The target is RuvC, the bacterial endonuclease that resolves Holliday junctions. The site is a largely helical surface with a hydrophobic middle and polar side chains and exposed backbone around its edges.

Target sequence: MLGIDPGYGRLGWSVIEKNLNLVDYGTIETASGCNIADRIHTIHTKLETIINLYRPDCAAIERLFFSKNTTTAIDVAKTIGAVVLTLRLHDIEHTEYTPSQIKQSLTGYGRAGKEQMKFMIKSIFKLTEIPQPDDAADAIAIALCHSLRCGS

Starting minibinder, 65 residues: NRNKRRKELEKKLRNLFEFLGSFMRMLARLIAKEGKSFDIIIKLIEAIIDTIKEIFQTMKELKAQ

In silico complex, binder last:
């Protein structure tokens, strides 16, 4: 299972197994001055490497909430498009979750703080340290949310 | 100082009880689901046990203040 946190300039990713074993995690970084085509190409190429290495059977992606006046939100939407296309090319089904759905699944509260989410991840996956950067930790949370909602 | 340390430990203890509550709610939802995953349930029970152990350790540290 692949978890994706689509962010501006940095995309978080994670790979977990059905038994809640954390296999790997990291980020895909793109320069803020990079044109959109180069950014999408980088994301696609690096995501394909991750897919080929770990061969996930499904993916979970954080759905954007668009606030007013965000050029960043448009860029993140284009990033999600590139991610969805890459998953489709590899026949990987994806599910999108809102930030509130992720927090609700992991804590029972739609507005849980970052500290609470990080503690949950550390405890469930038996980690010695909280994963860094925050984008990678968020990608782990997204993958965990999908695991808990699918229940198998 | 001791007052600052005590306040930090009290905040930690409150957070640990909130985490415990979250794990218990998550476990209750998973048990109610059709096709439940025992691997996930076991992981949650282990997380609950670890959280309780940390609560005891934090209370022991508070007692020493």

Binder helix 1 lies across target F119, M120 and L148, a loop passes the target's C-terminal end, and helix 2 runs by target L20, S123 and K126. All structures and outcomes here are computed rather than measured, so read every effect on binding as a prediction. Each mutant is compared with its parent, the best design up to that point.

## Mutant 1: R25F and G35H

Binding-wise, R25F with G35H is predicted to leave things about unchanged. In helix 1, binder R25 hydrogen-bonds to target Y109 and the T107 backbone, while G35 in the binder loop only grazes the target's tail. Phenylalanine cannot make those bonds, but the mutant's placement is too uncertain to explain the tie. The starting design remains the parent.

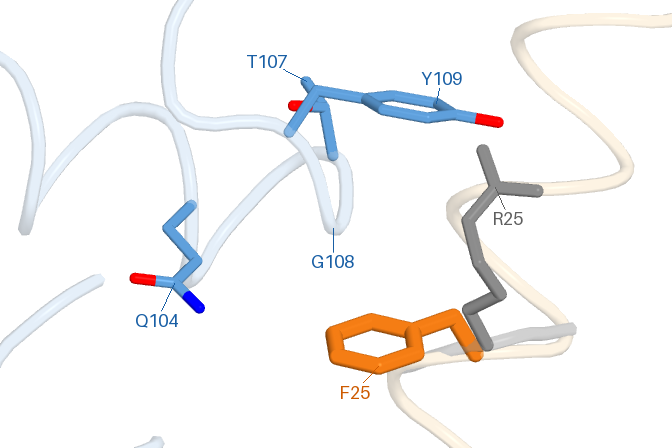
R25F beside target Q104, T107, G108 and Y109, with the old side chain gray, the new one orange and target residues blue. The close-ups each come from a single predicted structure, whose polar contacts are dashed; the text follows the consensus of the predictions, so the two can differ.

## Mutant 2: L44I

Under L44I, the modelled interface becomes much stronger. This helix 2 position rests against target I124 before and after, but binder F19 now reaches target E115, and binder T51 meets target F119. Branching closer to the backbone may let the helices settle differently on the site. This mutant becomes the parent.

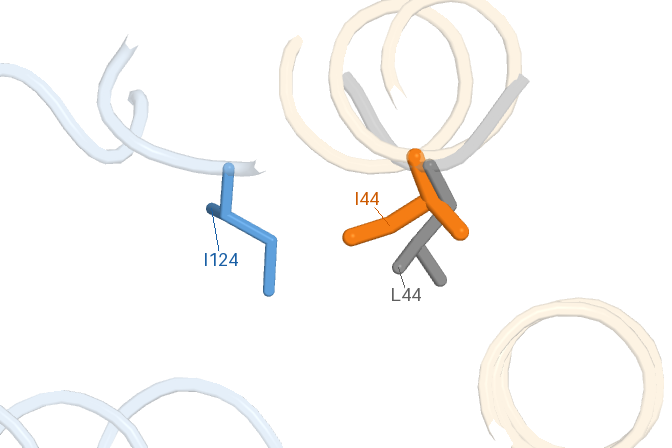
L44I next to target I124.

## Mutant 3: T51I

Carrying T51I, the design is expected to bind far more weakly than the parent. Either side chain on helix 2 contacts target F119, but binder F19 loses target E115. Perhaps the larger isoleucine nudges the helices out of position, despite being a good chemical match for an aromatic ring.

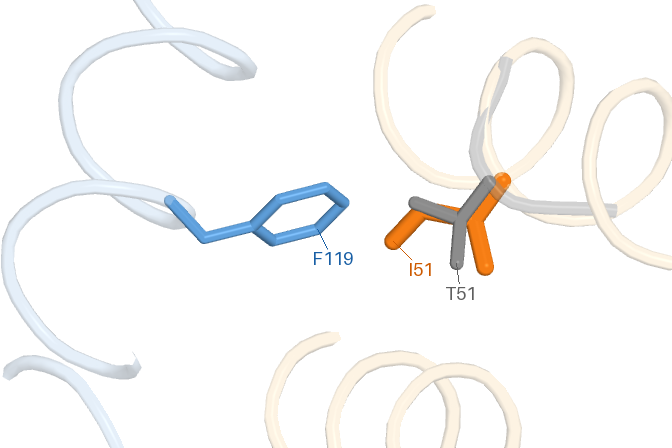
T51I next to target F119.

## Mutant 4: S22W

The S22W mutant is predicted to bind much less strongly than the parent. Binder S22 on helix 1 tucks against target T107 and M120 and hydrogen-bonds to Q116. No reliable bound arrangement emerges with tryptophan, which is plausibly too large for that space.

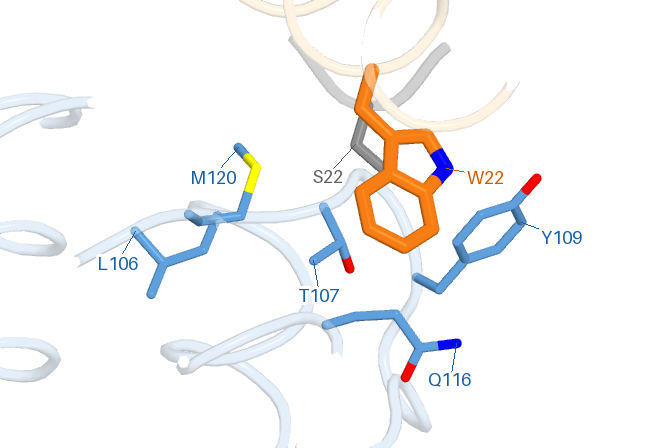
S22W among target L106, T107, Y109, Q116 and M120.

## Mutant 5: F23L

Versus the parent, F23L is computed to be the weaker binder by far. The binder's F23 ring extends from helix 1 to target F119, M120, S123 and I124. The mutant cannot be placed with confidence, but leucine probably covers too little of this patch, hydrophobic though it is.

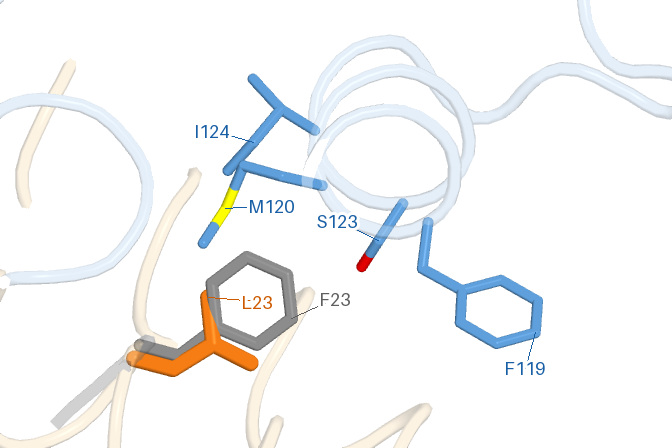
F23L facing target F119, M120, S123 and I124.

## Mutant 6: E46R

With E46R, the binder forms a weaker predicted interaction than the parent does. Binder E46 on helix 2 just brushes target K126, and arginine finds no stable partner. Charges act beyond direct contact, so the swap may turn attraction to that lysine into repulsion.

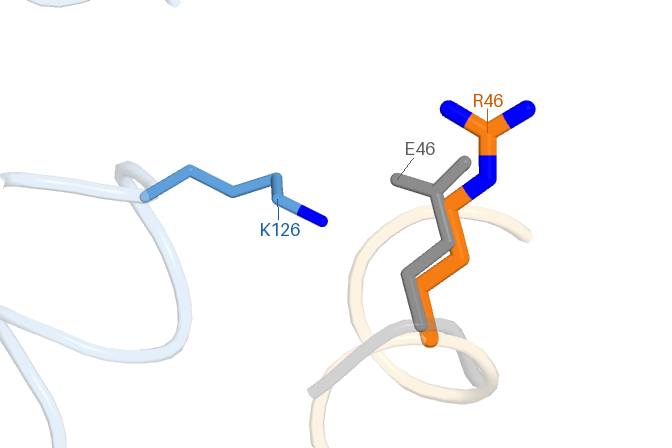
E46R near target K126.

## Mutant 7: K33E

Predicted binding is impaired by K33E. From the binder loop, K33 donates hydrogen bonds to the backbone of target L148 and R149. Glutamate cannot donate to carbonyls and only skims L148. Binder K36 picks up a bond to that residue's backbone, apparently without making up the loss.

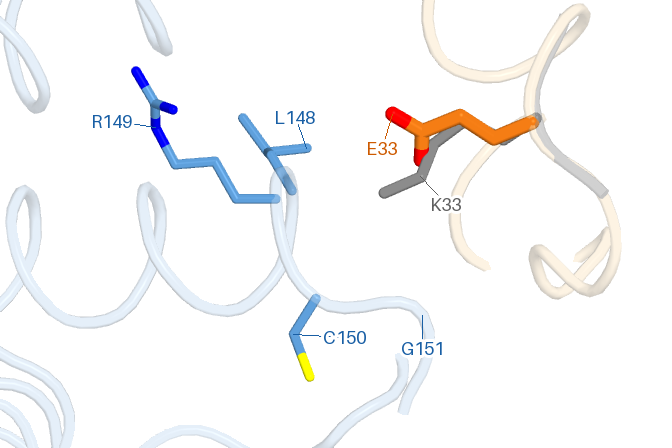
K33E beside target L148, R149, C150 and G151.

## Mutant 8: D50W

Under D50W, the computed interface weakens. Binder D50 on helix 2 forms a salt bridge with target K126, whereas tryptophan lies against target F119 and S123. Binder E46 takes over the bridge, and binder F19 loses target E115. The extra bulk seems to disturb more than its packing repays.

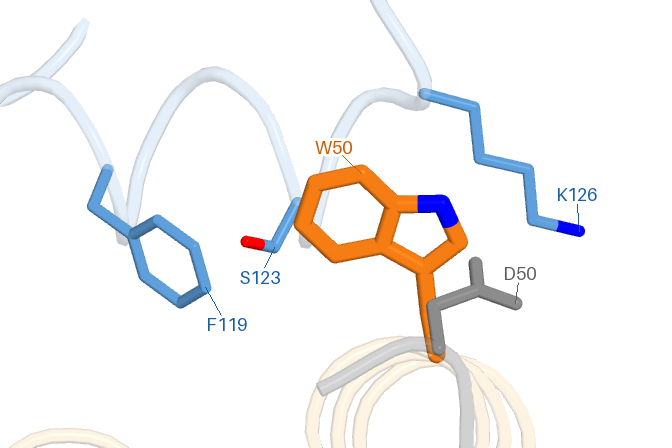
D50W with target F119, S123 and K126.

## Mutant 9: L16E and E54M

Carrying L16E and E54M, the design is expected to be a weaker binder than the parent. Binder L16 on helix 1 leans on target F119, a contact glutamate gives up. On helix 2, M54 engages that ring more than E54 does, while T51 leaves it. Putting charge beside an aromatic patch is a plausible cost, but the two swaps cannot be separated.

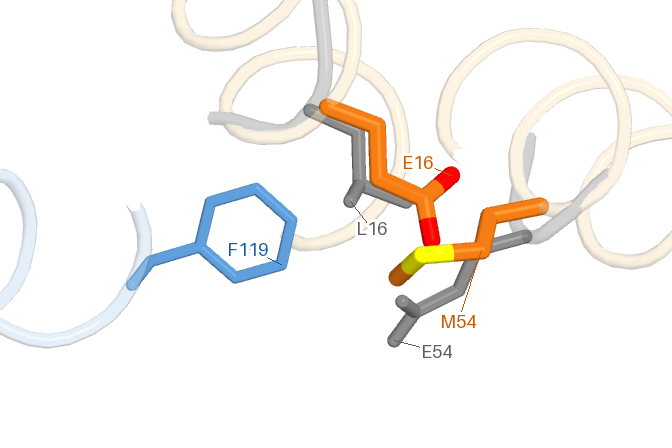
L16E and E54M around target F119.

## Mutant 10: F19I and R29N

The F19I and R29N mutant is predicted to bind about as strongly as the parent, which is kept. On helix 1, I19 still reaches target Q116 and F119 but not E115, and N29 drops arginine's bond to the target S105 backbone. Binder R25 gains a hydrogen bond to target Y109, which may offset the losses.

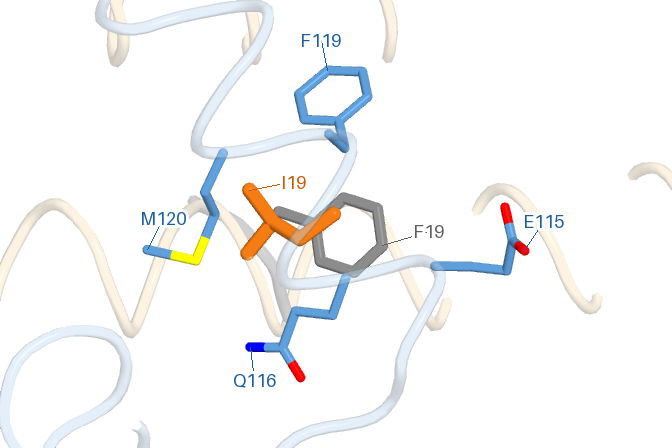
F19I among target E115, Q116, F119 and M120.

## Mutant 11: S22W and R25N

Versus the parent, S22W with R25N is the weaker binder in the prediction. Binder W22 fits against target T107, A112, Q116 and M120 but lacks serine's hydrogen bond, and N25 loses arginine's hold on target T107 and Y109. Binder F23 and T51 both come off target F119. The penalty is milder than for S22W alone, so a shorter neighbor may give tryptophan some room.

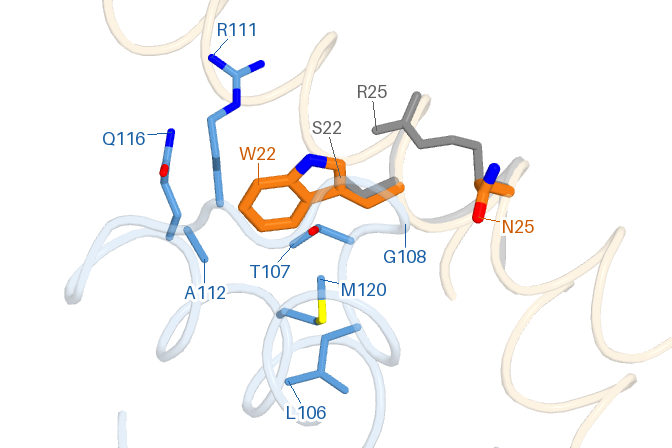
S22W and R25N near target T107, G108, A112, Q116 and M120.

## Mutant 12: R29Y

With R29Y, the modelled interaction is weaker than the parent's. The bond from binder R29 to the target S105 backbone disappears, and tyrosine sits loosely by target L148 and R149, where binder K33 loses its backbone bonds. Since asparagine is tolerated here alongside F19I, the ring's interference may matter more than the missing arginine.

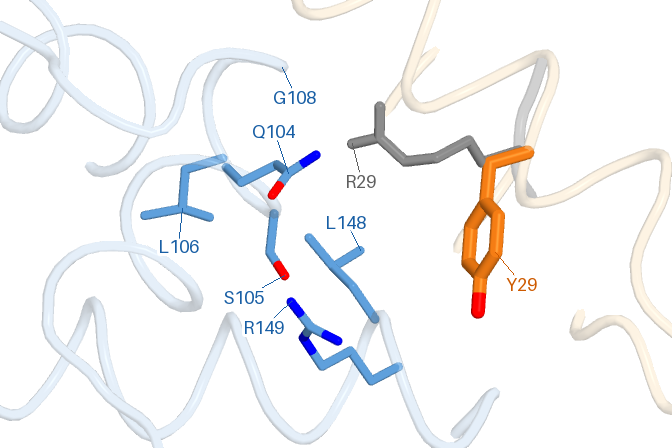
R29Y with target Q104, S105, L148 and R149.

## Mutant 13: F23V and R25V

Binding-wise, F23V with R25V is predicted to be severely impaired. Valine is probably too short to replace either binder F23 in the hydrophobic middle or R25 at target T107 and Y109, and it suits helices poorly. The resulting complex is uncertain, and neither swap can be assigned the blame alone.

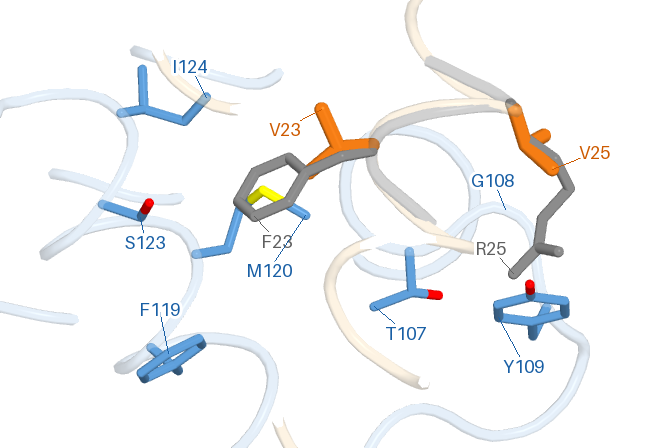
F23V and R25V with target T107, Y109, F119, M120, S123 and I124.

## Mutant 14: M26E

Under M26E, the interface is expected to become far weaker. Binder M26 on helix 1 nestles among target L106, I124 and L148. The mutant has no dependable placement, and the likely cause is the cost of burying a carboxylate among these nonpolar side chains.

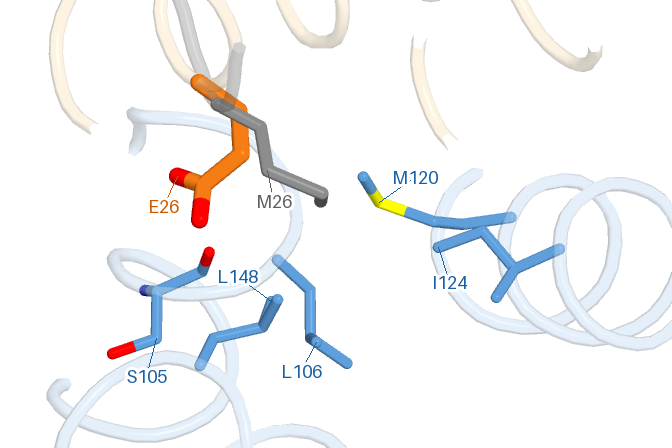
M26E among target S105, L106, M120, I124 and L148.

## Mutant 15: L30Q

Carrying L30Q, the design is predicted to bind more strongly than the parent. On helix 1, glutamine keeps leucine's contact with target L148 and adds a hydrogen bond to its backbone. That seems to outweigh binder M26 and I44 slipping off target I124, and binder R29 releasing target S105. The new parent carries L44I and L30Q.

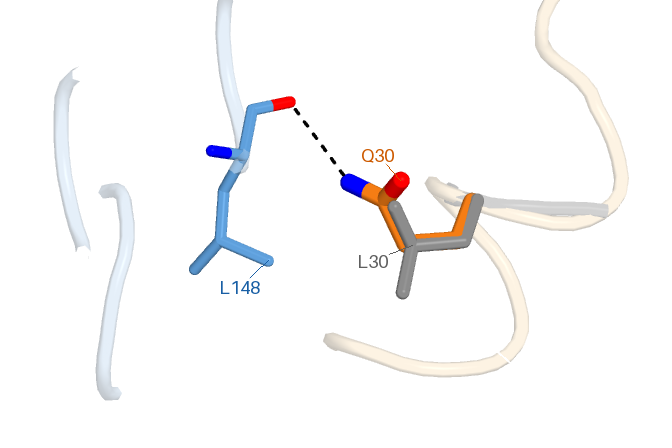
L30Q next to target L148.

## Mutant 16: K7R

The K7R mutant binds about as strongly as the parent in the model. Neither side chain makes a lasting target contact from this early part of helix 1, and the charge is conserved. The swap is not carried forward.

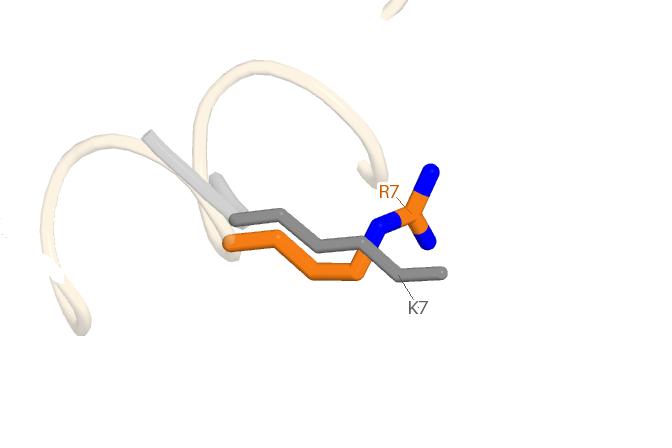
K7R, with no target residue close enough to draw.

## Mutant 17: A47L

Versus the parent, A47L is predicted to be a much weaker binder. The methyl of binder A47 on helix 2 sits against target S123 and I124. Leucine probably props the surfaces apart, though its complex is too uncertain to show this.

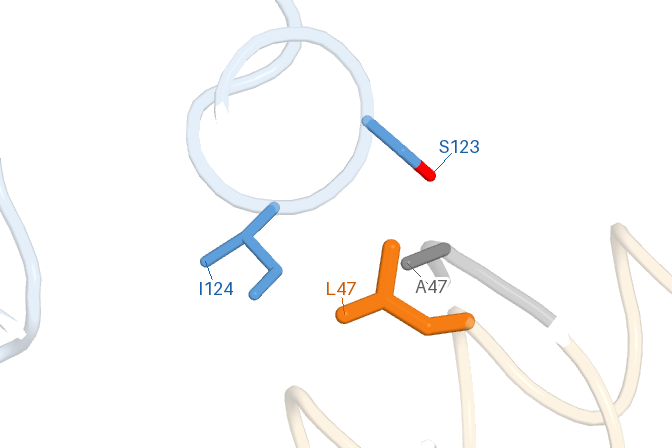
A47L facing target S123 and I124.

## Mutant 18: F23Q

With F23Q, the computed interaction is far weaker than the parent's. Of the patch that phenylalanine covers, glutamine retains only a faint touch on target M120. Binder L16 also loses target F119, and binder S22 loses M120, suggesting that the ring helps seat its neighbors.

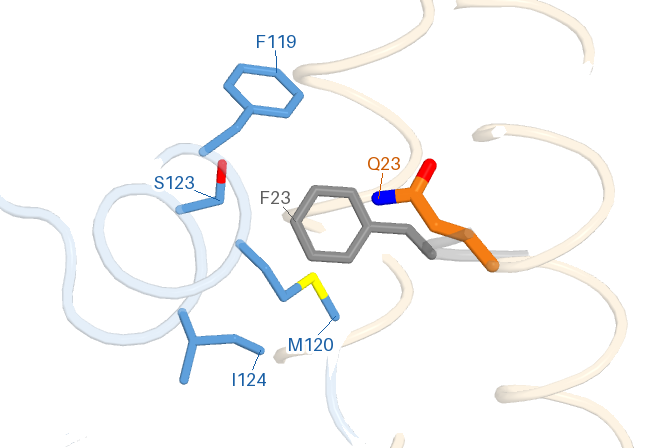
F23Q facing target F119, M120, S123 and I124.

## Mutant 19: E18K and E54Q

Predicted binding is improved by E18K with E54Q. Binder position 18 on helix 1 only grazes target Q116 either way, while Q54 settles onto target F119, which glutamate hardly reaches. Binder R25 gains a bond to target Y109, and target K126 switches its salt bridge from binder D50 to E46, with the like-charged binder K43 close by. A neutral amide may suit F119 better than an acid, but neither swap is tested alone. Both are kept.

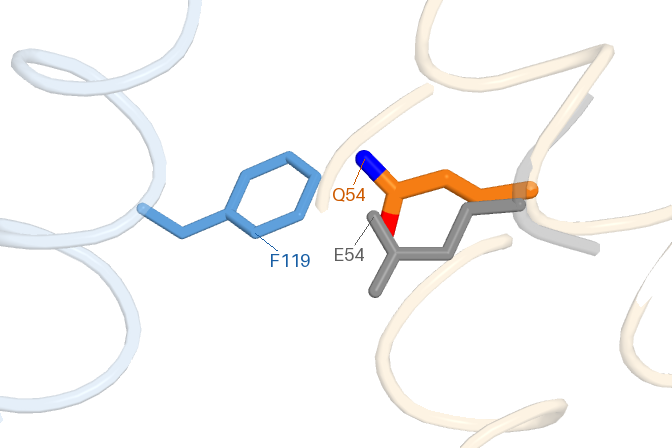
E54Q next to target F119.

## The resulting design

The best design overall is mutant 19, carrying E18K, L30Q, L44I and E54Q. It is predicted to bind far better than the start, and its interface is modelled with confidence.

Final sequence: NRNKRRKELEKKLRNLFKFLGSFMRMLARQIAKEGKSFDIIIKIIEAIIDTIKQIFQTMKELKAQ

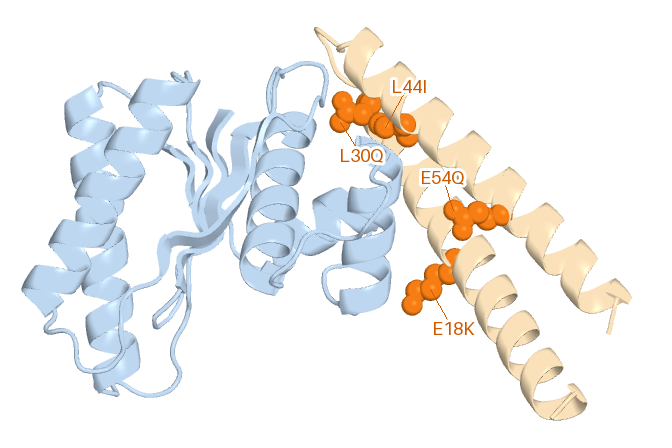
The final complex, with the target pale blue, the binder pale orange and side chains that differ from the start as orange spheres.

## What this target wants

The predictions favor a hydrophobic center, with phenylalanine at binder position 23 over target F119, M120 and I124, and methionine at 26 against target L106 and L148. Close by, fit appears to matter more than added bulk: the binder does best with small residues at 22 and 47, threonine at 51 and isoleucine at 44.

At the edges, they favor hydrogen-bond donors, notably binder Q30 and K33 for the backbone around target L148, and acids at binder 46 and 50 near target K126. Binder L16, K18, R25 and Q54 belong to the best design, though their support comes only from paired swaps. The changes to avoid are shrinking binder F23, putting an acid at 26 or 33, reversing the charge at 46, adding rings at 29 or 50, and enlarging 22, 47 or 51.